Nanobody design against ribosomal protein S10

The target is ribosomal protein S10 from an unclassified Nitzschia, possibly one domain of it: MEEIIVNRVRVRIESYNHRSLNFAQKYIINTLKISSKILFINLISLPMTKKIYCVLRSPHVDKDSREHFEIRTHKRILDIYYNSKFNIVNFFDFINLNLSPEIFFRVIAI

The starting nanobody, numbered sequentially along its chain: QVQLQESGGGLVQPGGSLRLSCAASGSIDVIMLMGWYRQAPGKQREQVATINAWGHTDYADSVKGRFTISRDNAKNTVYLQMNSLKPEDTAVYYCNAIFLDRNGSVDNSWGQGTQVTVSS

This is the structural model for those sequences.
Amino acid sequence: MEEIIVNRVRVRIESYNHRSLNFAQKYIINTLKISSKILFINLISLPMTKKIYCVLRSPHVDKDSREHFEIRTHKRILDIYYNSKFNIVNFFDFINLNLSPEIFFRVIAI
Amino acid sequence: QVQLQESGGGLVQPGGSLRLSCAASGSIDVIMLMGWYRQAPGKQREQVATINAWGHTDYADSVKGRFTISRDNAKNTVYLQMNSLKPEDTAVYYCNAIFLDRNGSVDNSWGQGTQVTVSS
Repeated sequence: MEEIIVNRVRVRIESYNHRSLNFAQKYIINTLKISSKILFINLISLPMTKKIYCVLRSPHVDKDSREHFEIRTHKRILDIYYNSKFNIVNFFDFINLNLSPEIFFRVIAI
Repeated sequence: QVQLQESGGGLVQPGGSLRLSCAASGSIDVIMLMGWYRQAPGKQREQVATINAWGHTDYADSVKGRFTISRDNAKNTVYLQMNSLKPEDTAVYYCNAIFLDRNGSVDNSWGQGTQVTVSS
């Protein structure tokens, strides 16, 4: 009897643009769902992070002249469980070509 | 520990119908794949039909159009509707589940099997 061997891979996607991240998430999941060799996908939304930067507003305005800018990073994790016969590397290559440049995509082993 | 309970097998005439059921119980987080396999005397066990977590089905060529797999997520139960049965369908039918347990480990479980006999 041949048993199905199940592999797991973790994918992390991040973006400064919440709407772009939502679109990328849906695109990845829907593309994966086309194949019967994808068994389960677990989605984990991570807390947003922000970094605050302090810059001077103008060189001629010294009093109370500091401005604060923030950059927010939105984050998602996808745990993909798949039949070992599925070519996950081919899928990642395909996705990498089709994702918006605003999306940081990386694969975390196991 | 996960247990699979099959039911619905029996004797049926050619052209008849049977509905198999398989209920999963135990320490389960998610059932990722459920399905039916069969083993005829003197043959290797073969896949009949599987259904994954979002309902994507896969059928052996020999049963396409005659068998339908479905699942009830509320009951952790999978069904196999077998129509237009042929003597070649005679076998022991086994339920299988691939799941995540509550510790996050991937595991599988098999049922005890239920006999399906198609004979005039």

All structures and effects on binding described here are computed predictions, and none has been measured in a laboratory.

For the binder in complex with the target, N52D is predicted to be a strongly affinity-reducing edit. In the parent, the best design so far, N52 of CDR2 hydrogen-bonds to the backbone of target loop residue I38. The variant has no reliable bound structure. Aspartate is similar in shape, but it is charged and cannot donate a hydrogen bond, so the site probably needs the neutral amide.

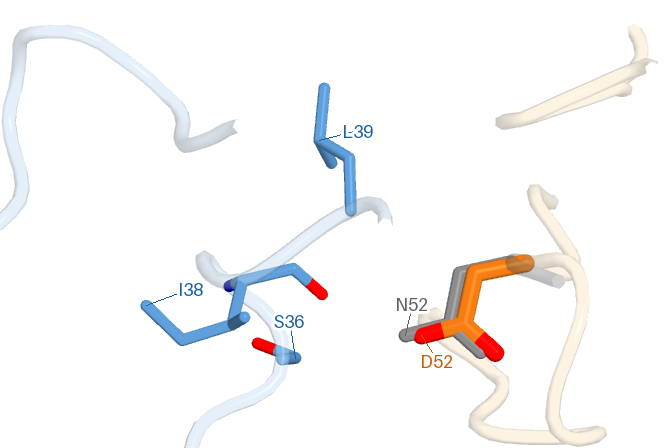
N52D overlaid on the parent's pose near target S36, I38 and L39, with the old side chain gray, the new one orange and target residues blue. Only one of the repeated predictions is pictured each time, with dashes for its possible hydrogen bonds; some don't hold up in repeat predictions, and the text doesn't count them.

Under the combined edits D58V, L100I and V106L, predicted interaction with the target is heavily disfavoured. The parent's D58, in CDR2, only grazes target S36. In CDR3, L100 rests on target Y81, and V106 on V6 and Y81. The variant cannot be placed with confidence, so we cannot tell whether the lost charge or the reshaped hydrophobic side chains are responsible.

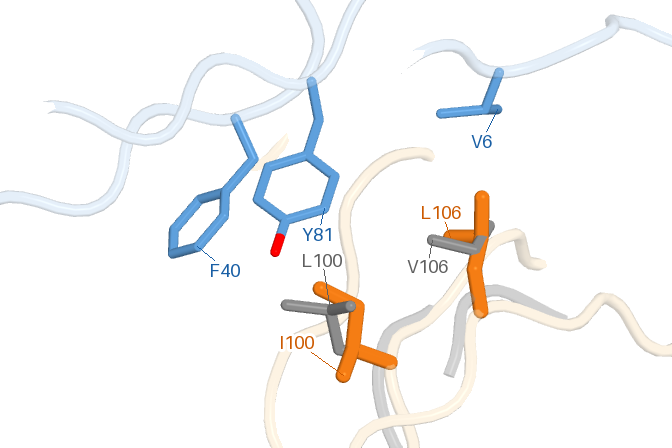
V106L and L100I overlaid on the parent's pose near target V6, F40 and Y81.

On the matter of N52I, modelled binding suffers badly. Isoleucine has no polar side-chain group to reach the backbone of target I38, and no dependable pose emerges. Removing polarity fails as adding charge did, which again points to the asparagine's hydrogen bond.

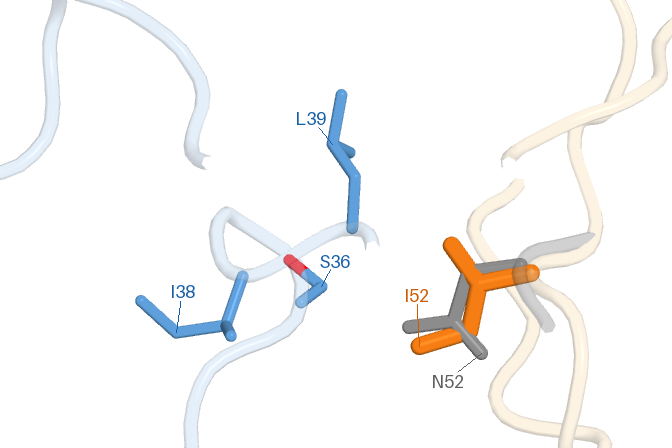
N52I overlaid on the parent's pose near target S36, I38 and L39.

With V30N, the binder is expected to hold the target about as tightly as the parent does. V30 of CDR1 lies against target F40, whereas asparagine hardly reaches the ring. Meanwhile binder L33 picks up a contact with target I4. Either this compensates or the valine contributes little. The edit is not kept.

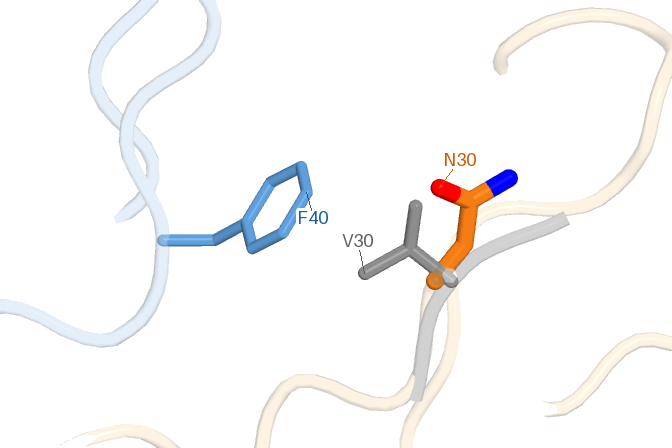
V30N beside target F40.

The W54Y variant of the binder gains predicted affinity. W54 of CDR2 spreads over target K33, I38, L39, F40 and I41. Tyrosine retains the packing on K33 and F40 and adds a hydrogen bond to the backbone of I41, a strand residue. An aromatic ring with a hydroxyl at its tip seems to suit this spot better than a broader ring does. This design becomes the parent.

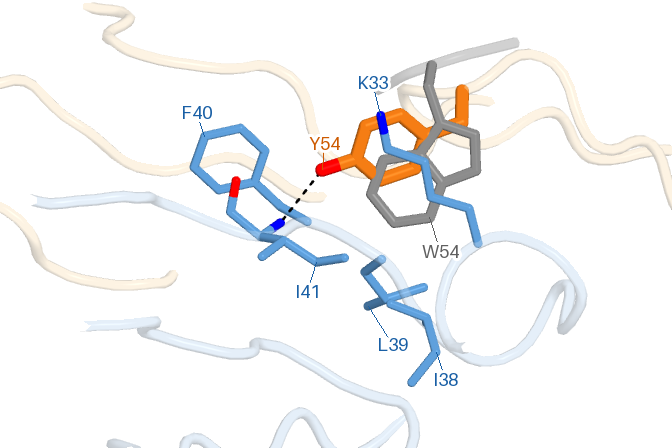
W54Y among target K33, I38, L39, F40 and I41.

In the modelled complex, V106D is a roughly affinity-neutral edit. Binder V106 sits against target V6 and Y81, while aspartate keeps only a faint contact with V6. One might expect a penalty for putting a charge beside these residues, so the position may be peripheral enough to leave it in water. The parent stays.

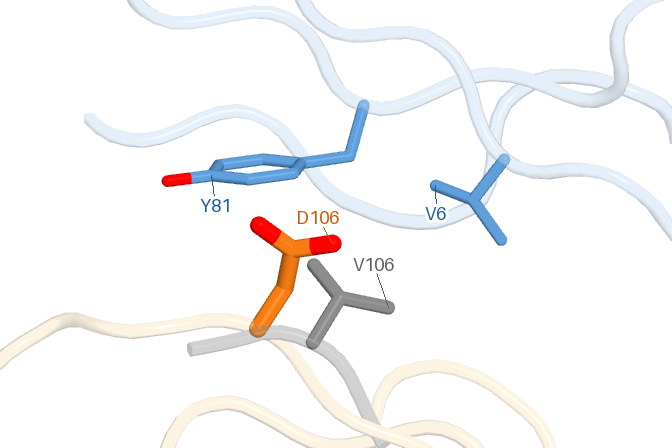
V106D near target V6 and Y81.

Under V30Y, L100Q and V106T together, the computed interaction is strongly disfavoured. Binder Y30 still lies on target F40. However, L100, which covers both F40 and Y81 in this parent, gives way to a glutamine that hydrogen-bonds to Y81. T106 loses target V6 and only brushes Y81, and binder M32 loses target L39. The new hydrogen bond apparently does not repay the lost hydrophobic packing, though no single edit can be blamed.

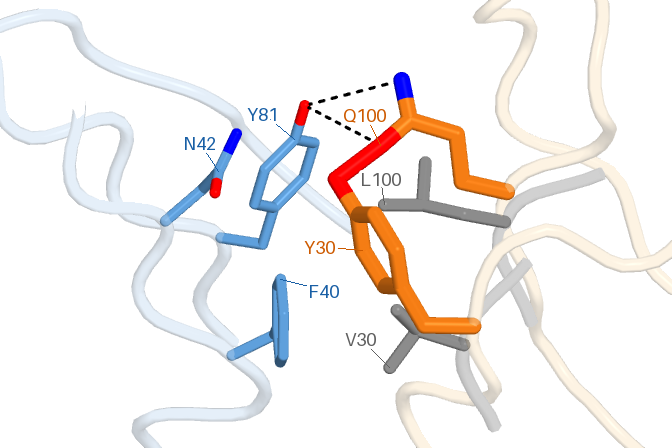
V30Y and L100Q near target F40, N42 and Y81.

As for Y54L, L100W and V106A, predicted binding suffers severely. The edits remove the binder's ring and hydroxyl beside target K33, F40 and I41, add bulk at F40 and Y81, and shorten the side chain facing V6. No trustworthy complex results, and the three effects cannot be separated.

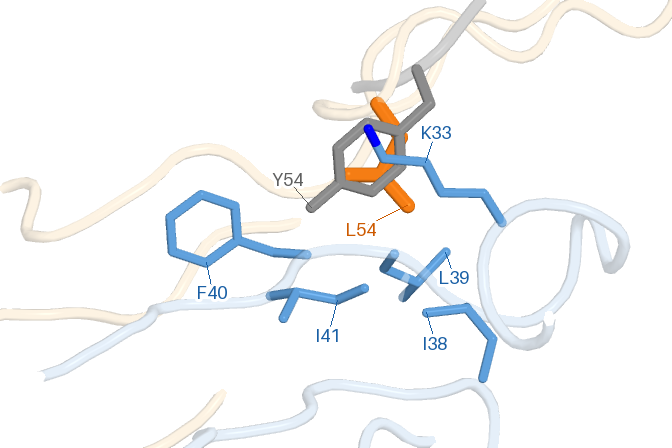
Y54L among target K33, I38, L39, F40 and I41.

With Y54Q, the binder is predicted to hold the target far more loosely, and its pose becomes uncertain. Glutamine could in principle hydrogen-bond to the backbone of target I41, but it has no aromatic face to offer K33 and F40. Since tryptophan also supports a complex, the ring is probably the basic requirement and the hydroxyl a refinement.

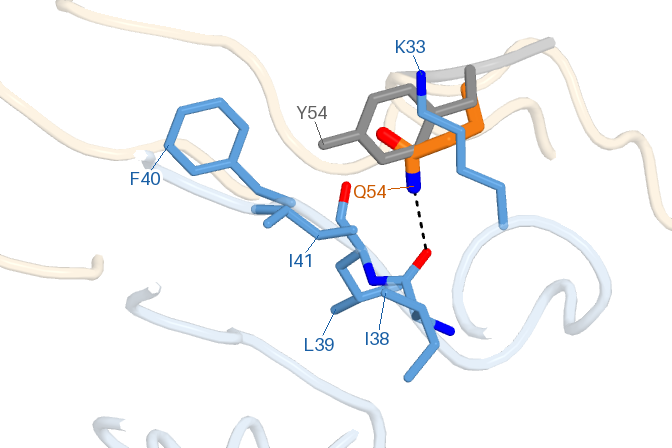
Y54Q among target K33, I38, L39, F40 and I41.

The N52P variant loses a great deal of predicted affinity and has no convincing placement on the target. Proline cannot reproduce the hydrogen bond to the backbone of target I38, and it may also distort CDR2. Charged, hydrophobic and rigid replacements all lack the asparagine's amide, the simplest explanation for their shared result.

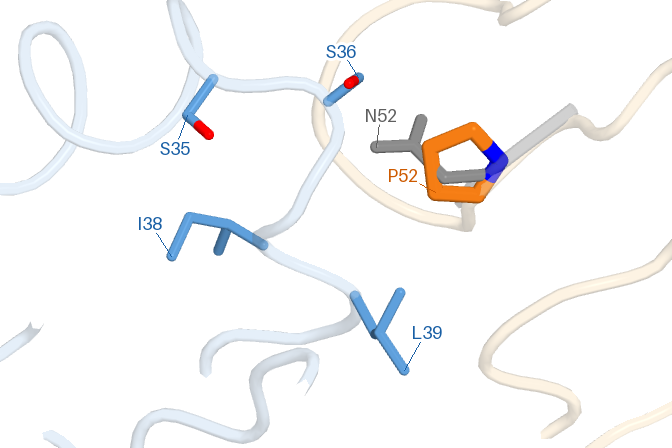
N52P near target S35, S36, I38 and L39.

For the bound complex, L100Y is predicted to be an affinity-reducing edit. Binder L100 contacts both target F40 and Y81, while tyrosine keeps only Y81. A compact, branched side chain appears to fit against this pair of rings better than another flat ring does. Leucine stays.

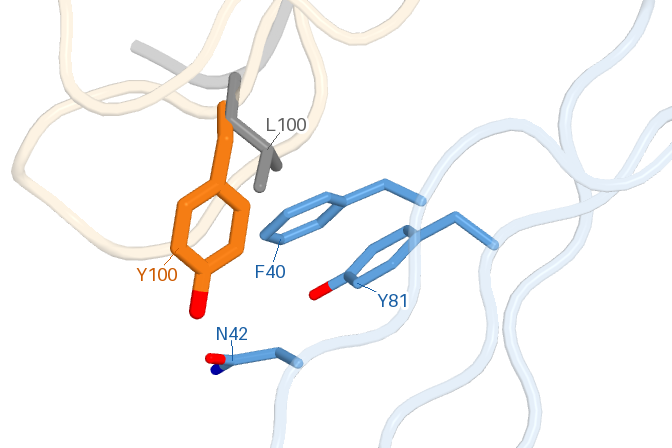
L100Y near target F40, N42 and Y81.

Under Y54D, interaction with the target is expected to be sharply disfavoured. The tyrosine's packing and its hydrogen bond to target I41 give way to a model with no settled pose. Target K33 might seem to invite an acidic partner, but any such attraction apparently cannot replace the ring.

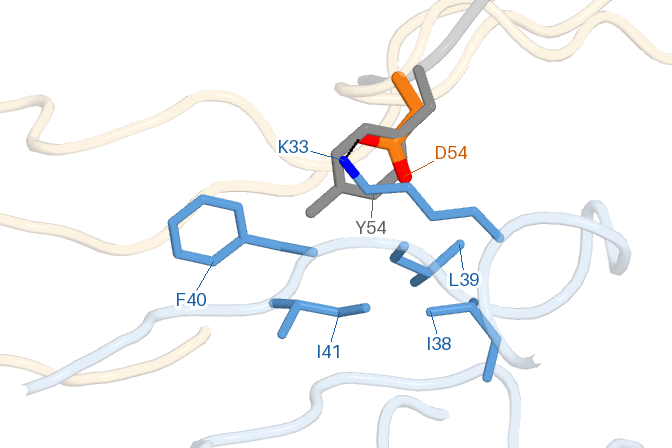
Y54D among target K33, I38, L39, F40 and I41.

On the matter of H56N, modelled binding improves. In this parent, H56 of CDR2 hydrogen-bonds to the backbone of target K33 and leans on I34 and S36. Asparagine keeps that bond and settles against S35 and S36. The smaller polar side chain may fit more easily where the target's helix gives way to a serine-containing loop. The new parent carries W54Y and H56N.

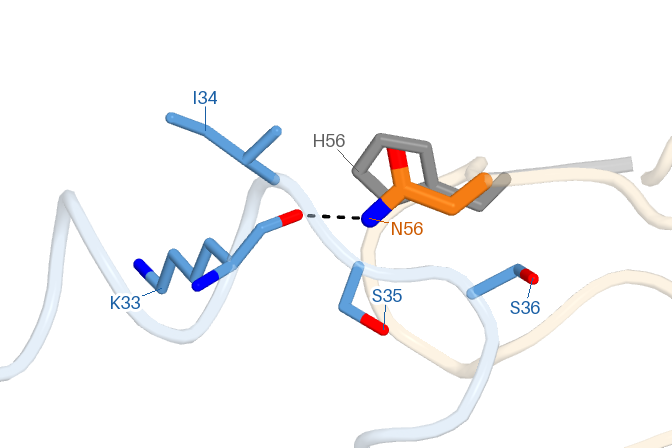
H56N beside target K33, I34, S35 and S36.

With Y54P, I98L and G104P, the binder is computed to bind much more loosely. Binder P54 retains only target K33, giving up F40, I41 and the backbone hydrogen bond. In CDR3, I98 contacts target I4 and V6 but leucine reaches only I4, and P104 loses the glycine's slight touch on Y81. Binder N52 gains a hydrogen bond to the backbone of target S36 and packing on L39, without rescuing the design. Losing the ring is a plausible cause, but the other edits may contribute.

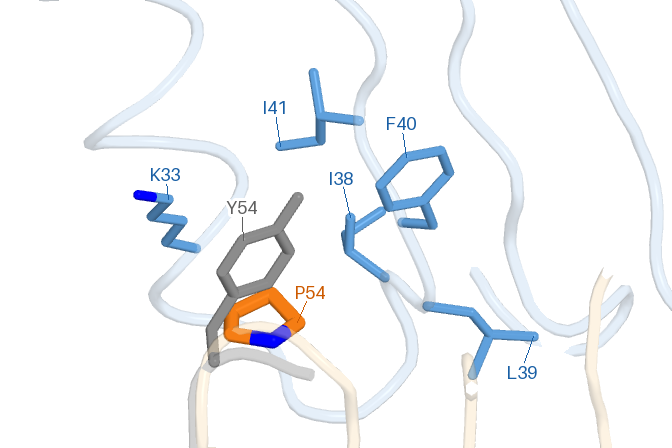
Y54P among target K33, I38, L39, F40 and I41.

The variant with D29R, A53I and V106I gains predicted affinity. In CDR1, D29 has no consistent target contact, and arginine just reaches target N42. In CDR2, I53 lightly touches target L39 and F40, where alanine grazes only L39. Binder I106 keeps the valine's partners, V6 and Y81. Elsewhere, framework Y37 gains a contact with target M1, and binder N56 loses its hydrogen bond to target K33. Slightly fuller hydrophobic packing may help, but these small shifts do not clearly explain the gain or single out an edit. All three are carried forward.

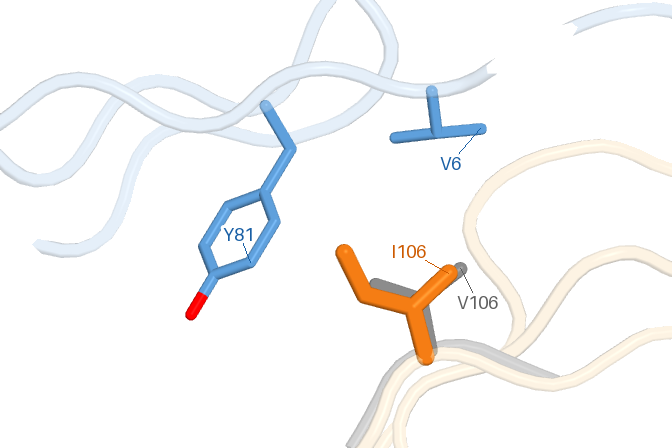
V106I beside target V6 and Y81.

For the binder on its target, the combination of I53L, Y54L and I98T is predicted to be strongly affinity-reducing. It reshapes the light contact with target L39 and F40, removes the ring at binder position 54, and puts a smaller, polar residue against target I4 and V6. No credible pose remains. The result agrees with the other losses of that ring, although it does not isolate the cause.

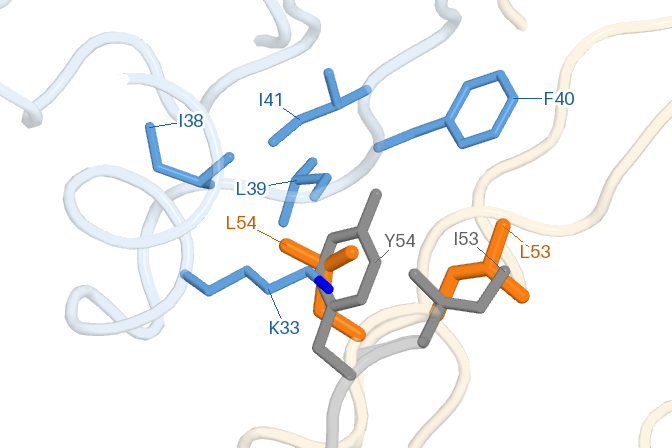
Y54L and I53L near target K33, I38, L39, F40 and I41.

The best design carries D29R, A53I, W54Y, H56N and V106I. It is predicted to bind far better than the starting nanobody, with moderate confidence in the modelled interface.

Its sequence is: QVQLQESGGGLVQPGGSLRLSCAASGSIRVIMLMGWYRQAPGKQREQVATINIYGNTDYADSVKGRFTISRDNAKNTVYLQMNSLKPEDTAVYYCNAIFLDRNGSIDNSWGQGTQVTVSS

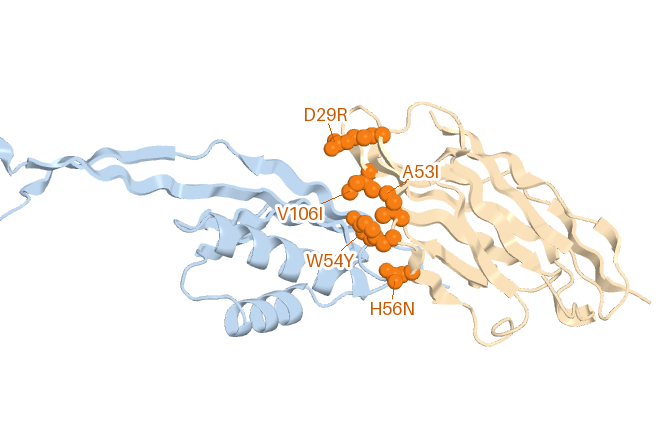
The whole final complex, with the target pale blue, the binder pale orange and side chains that differ from the start shown as orange spheres.

For this target, the predictions favour a binder that combines hydrogen bonds to the backbone with close hydrophobic packing. CDR2 has the clearest requirements. Binder position 52 wants asparagine, bonded to the backbone of target I38. Position 54 wants an aromatic ring against target K33 and F40, preferably tyrosine, which also bonds to the backbone of I41. At position 56, asparagine is preferred to histidine beside target S35 and S36.

The hydrophobic side of the interface favours leucine at binder position 100, spanning target F40 and Y81. Binder M32 and L33 cover target L39, and I98 covers I4 and V6, though none of these is tested alone. Binder positions 30 and 106 are more forgiving, each tolerating a polar replacement, and R29, I53 and I106 are supported only as a group. The predictions argue against replacing the amide at 52, removing the ring at 54, or putting tyrosine in place of the leucine at 100.